Mutations in a minibinder against a plasmid stabilization system protein

The target is a plasmid stabilization system protein: MPPYRISNAARADIVDILRLSQTQFGDQARQRYQALILAALQAIADTPYRIGSHDRDELAPGLRSYHLIYSRQQAKQTHGTVKSPRHIVFYRVANDDVIEVVRLLHDAMEVQLHLPND

The starting binder is: SDYFNPEDFKDMTVEDFYKAMEEAKALKDEALATKDPKERLKIRNKAYYKLEGMEYYIDNIAGETLSDEELKELDDILDKFLDDEEYLSLLN

Computed backbone of the complex, before any changes:
């Protein structure tokens, strides 16, 4: 089963997040943040309605949000975890088996300004 | 600003860490008591910024003076706050 599909916008979001982490905090921080993102996407794919996932129909039909902080412990690495992740995964459960990752946005943003028009 | 600025925390001490933790706890309680979504978000973001500073301190500064065991203690304190269900409820 394909676990998830990442939109072009979400892929660009991930690149930007990891580049900023590398630039501001170095390669180990980027590696920890990358592991956290991967753990979160896997968690959503395994259990789309898990603890930390919230219905966001007020933002767009069928939209769900999952803050990366909920995957901190699952992403734990020998050299630590990301303590204060600032990003939220926005996604839809499109077909029974497909998770569509729409965006990864900073939690301080006005989300409606950054979602695709549907 | 919307993004973390390390210059705000470059002179942070272990005493400042504990003070920031108490301030973050107070901001958590204030945000939980605030019903207006815009005001709650502002208060939550203030708590978040302090937590980012505490993480920066642990990662970049504290090791100059603290042992690995002392760093672990600070790390555990921060983890306990970040895993608190009341705090997590603010992150929706």
């Amino acid at each position: 089963m394909p676990p998830y599909r990442i939109s072009n916008a979400a892929r660009a979001d991930i690149v930007d997040i990891l580049r900023l982490s590398q630039t501001q905090f170095g390669d180990q921080a980027r590696q920890r943040y990358q592991a956290l993102i991967l753990a979160a996407l896997q968690a959503i794919a395994d259990t789309p309605y898990r603890i930390g996932s919230h219905d966001r129909d007020e933002l767009a039909p069928g939209l769900r949000s999952y803050h990366l902080i909920y995957s901190r412990q699952q992403a734990k690495q020998t050299h630590g975890t990301v303590k204060s992740p600032r990003h939220i995964v926005f996604y839809r459960v499109a077909n029974d088996d497909v998770i569509e990752v729409v965006r990864l946005l900073h939690d301080a943003m006005e989300v409606q300004l950054h979602l695709p028009n549907d | 600003s919307d993004y973390f600025n390390p210059e705000d925390f470059k002179d942070m001490t272990v005493e400042d860490f504990y003070k920031a933790m108490e301030e973050a706890k107070a901001l958590k309680d204030e945000a939980l008591a605030t019903k207006d979504p815009k005001e709650r978000l502002k208060i939550r973001n203030k708590a978040y910024y302090k937590l980012e500073g505490m993480e920066y301190y642990i990662d970049n500064i504290a090791g100059e003076t603290l042992s690995d065991e002392e760093l672990k203690e600070l790390d555990d304190i921060l983890d306990k706050f970040l895993d608190d269900e009341e705090y997590l409820s603010l992150l929706n």

All structures and binding changes described here are computed predictions, not measurements.

The first mutant combines R44K, Y48E, L82Y and L88R and is predicted to leave binding about unchanged. Binder E48 forms a salt bridge with target R86, and Y82 a hydrogen bond to target S84. Possibly offsetting these gains, K44 and E48 each sit near a like charge, and R88 loses leucine's contact with target I69. The starting design stays.

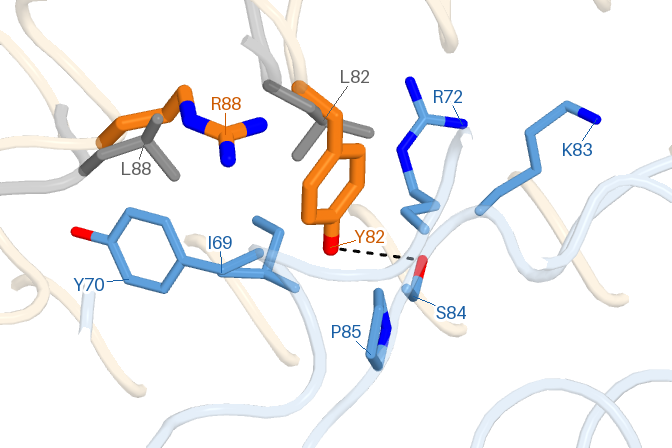
L82Y and L88R near target I69, Y70, K83 and S84, with old side chains gray, new ones orange and target residues blue. These views use one predicted model apiece and draw its polar contacts as dashes; some don't hold up in repeat predictions, and the text doesn't count them.

Y3F with L91Y is predicted to be harmless, but brings no gain and is not kept. In binder helix 4, Y91 preserves the contacts with target H67 and I69 and also reaches Y70. Binder F3, in a loop, only grazes target R86.

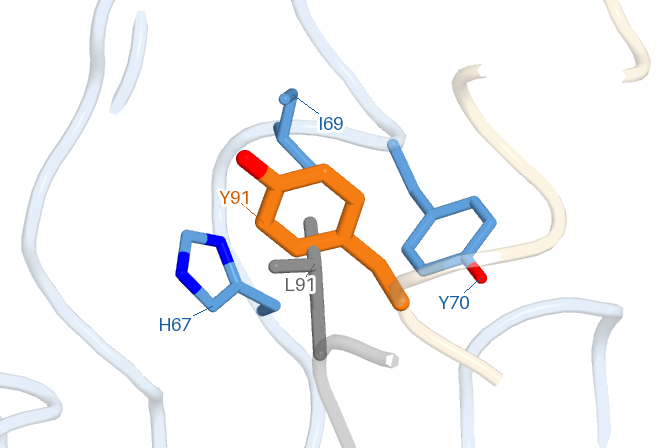
L91Y beside target H67, I69 and Y70.

E55M with L91K is predicted to diminish binding. The mutant has no reliable placement on the target, so any explanation rests on the old contacts. E55, in binder helix 2, hydrogen-bonds to the backbone of target K83 and S84, a role that suits methionine poorly. L91K puts a charge where leucine meets target H67 and I69.

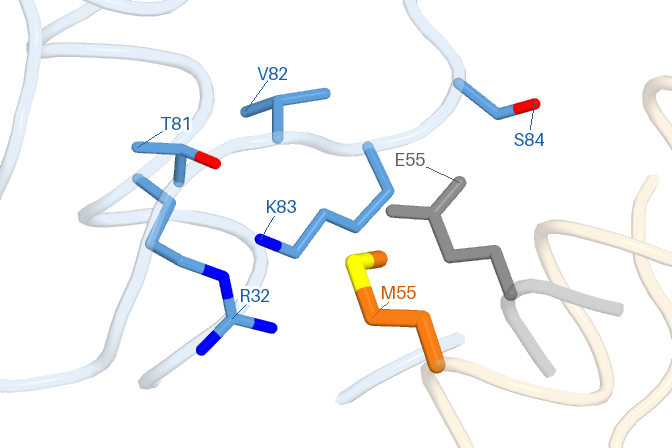
E55M near target R32, V82, K83 and S84.

The D79L, L82W mutant is predicted to bind more weakly, and its position is uncertain. Both mutations lie in binder helix 3, facing target R72 and K83. Leucine cannot make the salt bridges that D79 forms with this pair, and tryptophan may crowd the site.

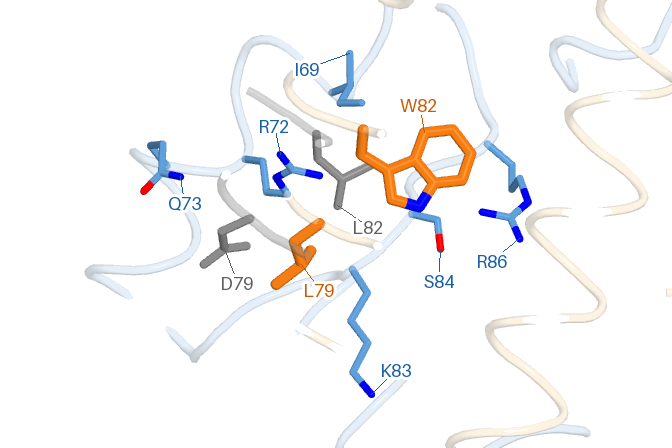
D79L and L82W near target I69, R72, K83 and S84.

Pairing Y3G with L82F is predicted to be harmful, and no dependable complex emerges. Binder Y3 has no steady target contact to lose, though glycine may loosen its loop. L82 lies against target R72 and K83, but the first mutant accommodates tyrosine there, so size alone does not explain the result.

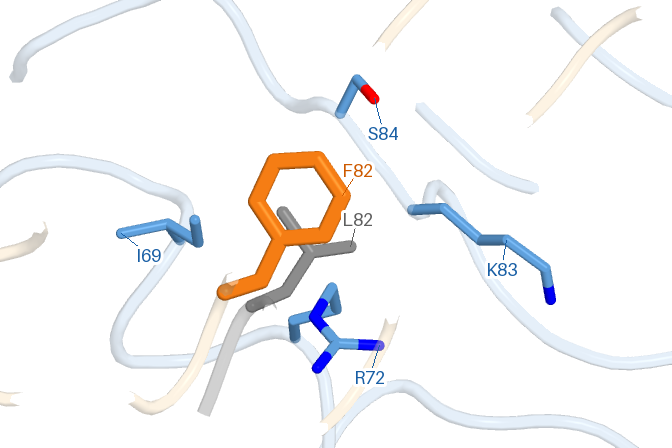
L82F beside target I69, R72, K83 and S84.

Weaker binding is predicted for F4Y, R44K, D79E and L91T together. In the starting design, these binder positions meet target F25, D107, the R72/K83 pair and the H67/I69 pair, respectively. Every charge is preserved, so side-chain reach or polarity may matter, but without a trustworthy complex the cause remains open.

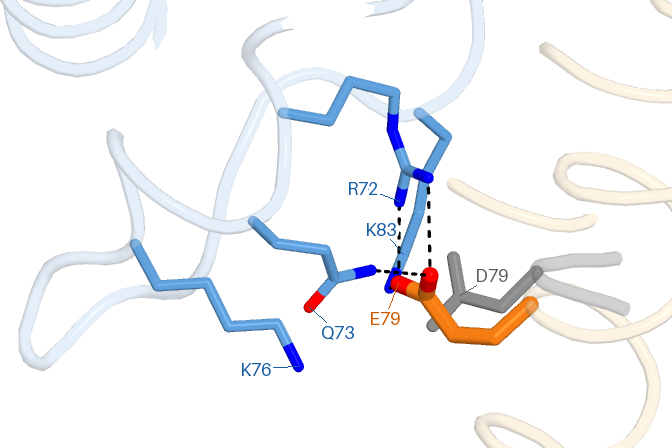
D79E near target R72, Q73, K76 and K83.

E55L, Y56M, D79W and D83Y are jointly predicted to diminish binding. The binding geometry is unresolved, but the mutant lacks the carboxylates that hold the target's K83 and S84 backbone and pair with its R72 and K83 side chains. It also loses an aromatic ring against target F25. Hydrophobic bulk seems a poor substitute for those polar bonds.

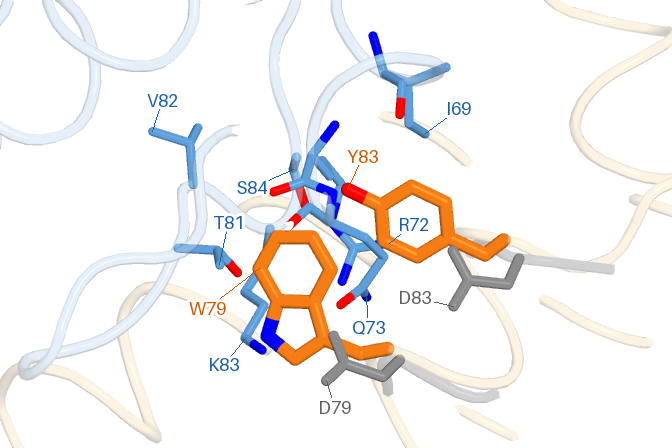
D79W and D83Y, laid onto the earlier design's pose, near target R72, Q73 and K83.

A mutant carrying E52W, L88I, S89F and N92W is predicted to bind more weakly, with no clear placement. E52W removes the charge that pairs with target R86. At the binder's C-terminal end, L88I may disturb the fit against target I69 and Y70, and N92W replaces a hydrogen-bond partner of target H54.

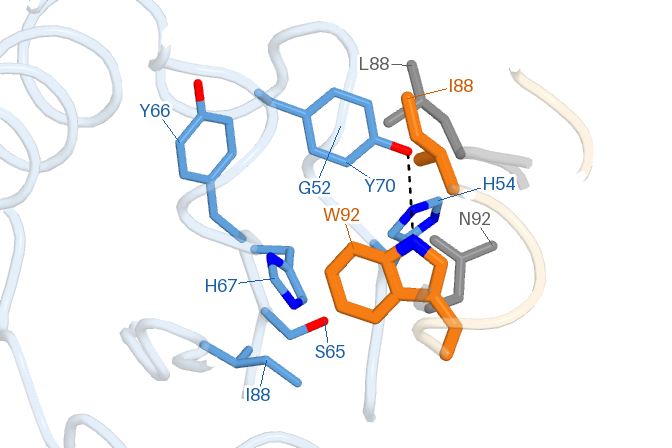
N92W and L88I near target H54, H67 and Y70.

D2T plus D79Y is predicted to be harmful. The modelled complex is unreliable, but binder D2 has no steady target contact to begin with, so the likelier cause is the loss of D79's salt bridges to target R72 and K83.

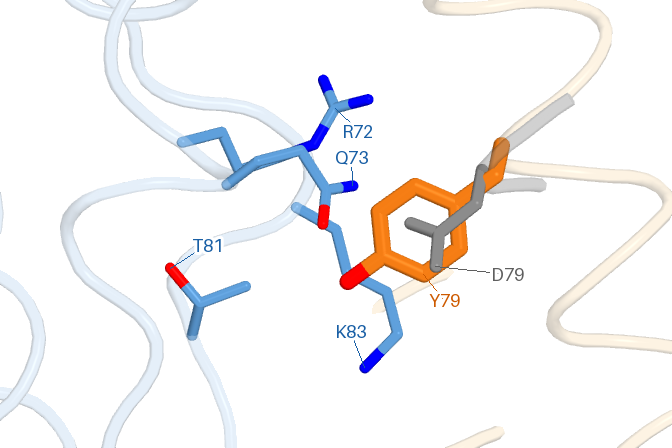
D79Y beside target R72, Q73, T81 and K83.

R44Y and E52Y together are predicted to diminish binding, and leave the docking uncertain. On binder helix 2, R44 pairs with target D107 and E52 with target R86. Neutral tyrosines can replace neither salt bridge, which plausibly explains the loss. The starting binder remains the best design so far.

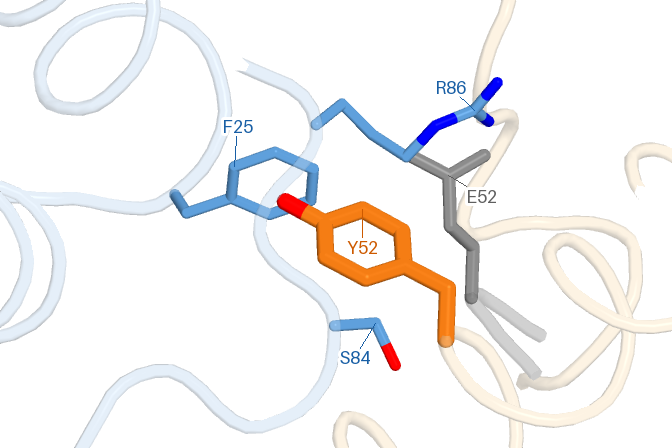
E52Y near target F25, S84 and R86.

The L51A, Y56W mutant is predicted to bind much more tightly. In binder helix 2, W56 still rests against target F25 and adds a hydrogen bond to the backbone of target Q24, combining an aromatic face with an NH donor. A51 only brushes target S84, and its small size may let the binder settle differently. The binder's N-terminal loop gains contacts, Y3 with target M109, and F4 and P6 with target Q24. Binder E55 gives up a hydrogen bond to target S84, and L91 its contact with target I69. The two mutations' contributions cannot be separated, and both are carried forward.

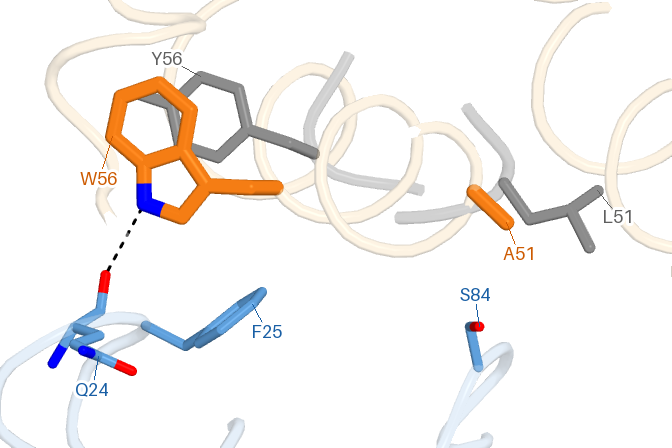
Y56W and L51A near target Q24, F25 and S84.

On this new background, Y3F with A51L is predicted to be very harmful, and is discarded. No reliable complex is found. Binder Y3 now lies against target H106, A108 and M109, and phenylalanine removes only its hydroxyl. Restoring leucine beside target S84 is the larger change and may obstruct the new fit.

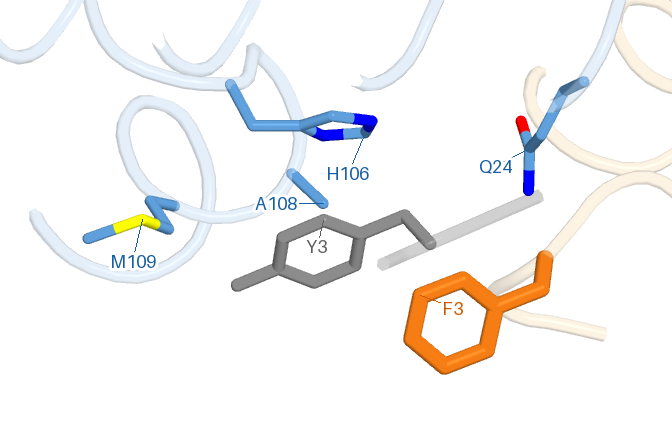
Y3F near target Q24, H106, A108 and M109.

Y3F, K10A, L74V and L82N together are predicted to boost binding greatly. Binder N82 keeps leucine's contacts with target K83 and S84 and adds hydrogen bonds to the K83 backbone and to S84, so a small amide appears well matched to this polar stretch. F3 retains tyrosine's contacts, which points to A51L as the preceding mutant's problem. Binder A51 also gains a backbone hydrogen bond to target S84, while E55 reaches target V82 and I58 target K83, against which binder D75 no longer rests. A10 and V74 make no steady target contact, though indirect effects are possible. All four mutations enter the best design so far.

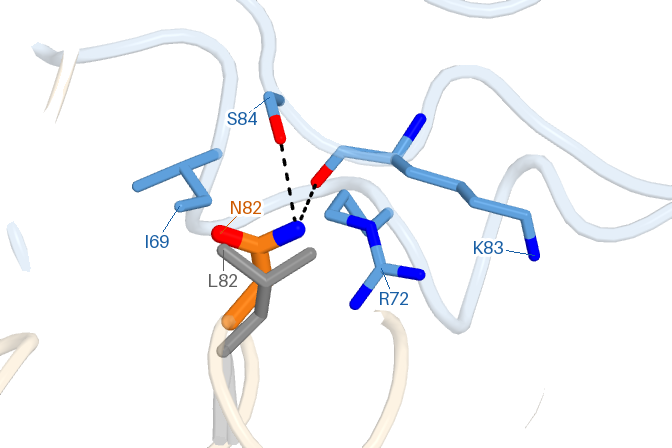
L82N beside target I69, R72, K83 and S84.

Much weaker binding is predicted for A24V with Y48S, and the mutant cannot be placed with confidence. Serine lacks the broad ring that binder Y48 lays against target R86 and D107, a likely cost. Binder A24, in helix 1, has no steady target contact, but valine there could disturb the fold.

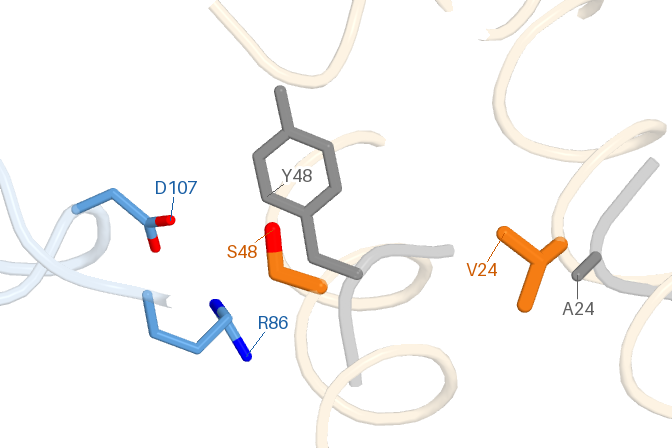
Y48S and A24V, laid onto the earlier design's pose, with target R86 and D107.

The combination of S1Q, F3I, D11N and A51L is predicted to diminish binding sharply. Binder I3 loses the ring's contacts with target H106, A108 and M109, and L51 loses the backbone hydrogen bond to target S84. Binder E55, I58 and N82 also lose packing along target V82 to S84, as if leucine pushed that segment away. Binder positions 1 and 11 have no steady target contact before or after.

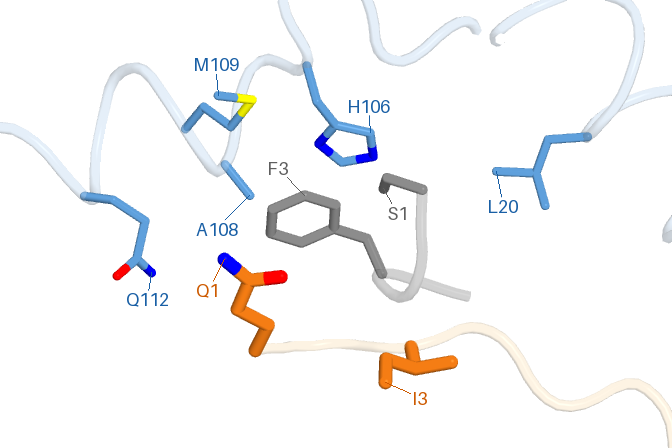
F3I and S1Q, with target H106, A108 and M109.

N82L with L91V is predicted to be harmful. Binder V91 still meets target H67 and Y70, whereas L82 lies against target R72 and K83 without asparagine's hydrogen bonds. The contacts from binder A51 to target S84 and from I58 to target K83 also disappear, suggesting that position 82 accounts for much of the loss.

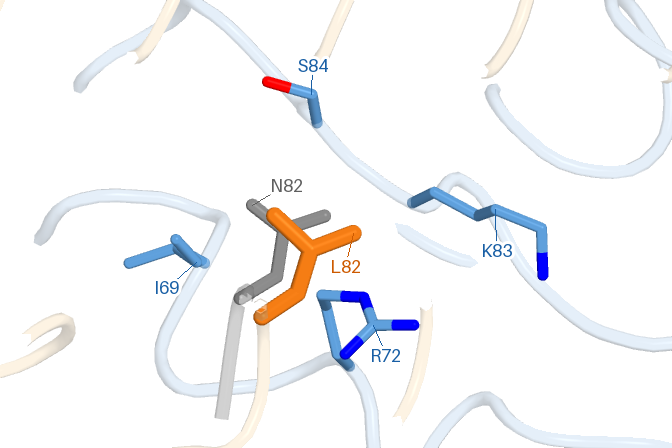
N82L beside target I69, R72, K83 and S84.

The best design overall carries Y3F, K10A, L51A, Y56W, L74V and L82N. Its complex is modelled with confidence, and it is predicted to bind much more tightly than the starting binder.

Its sequence is: SDFFNPEDFADMTVEDFYKAMEEAKALKDEALATKDPKERLKIRNKAYYKAEGMEWYIDNIAGETLSDEELKEVDDILDKFNDDEEYLSLLN

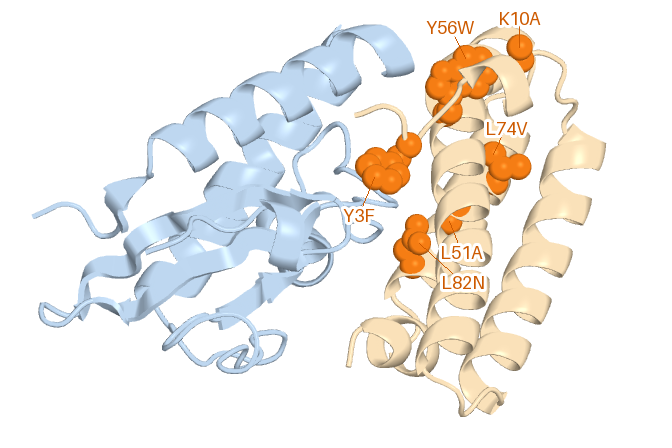
The whole final complex, with the target pale blue, the binder pale orange and side chains that differ from the start as orange spheres.

Against this target, the predictions favor a polar center flanked by aromatic contacts, though every preference is inferred from mutations made in groups. The target's K83 and S84 are best met by a small residue at binder position 51 and by hydrogen-bonding side chains, E55 and N82. Acidic binder residues at 52, 59, 75, 79 and 83 complement target R86, R32, K83 and R72, while binder R44 bonds to the backbone of target D107.

Around that center, the predictions favor binder W56 and F4 against target Q24 and F25, Y48 against target R86 and D107, and an aromatic ring at position 3 against target H106, A108 and M109. Binder L88 and L91 cover target H67, I69 and Y70. The changes to avoid are trading interface carboxylates for hydrophobic or aromatic groups, removing the rings at binder positions 3 and 48, and restoring leucine at 51 or 82.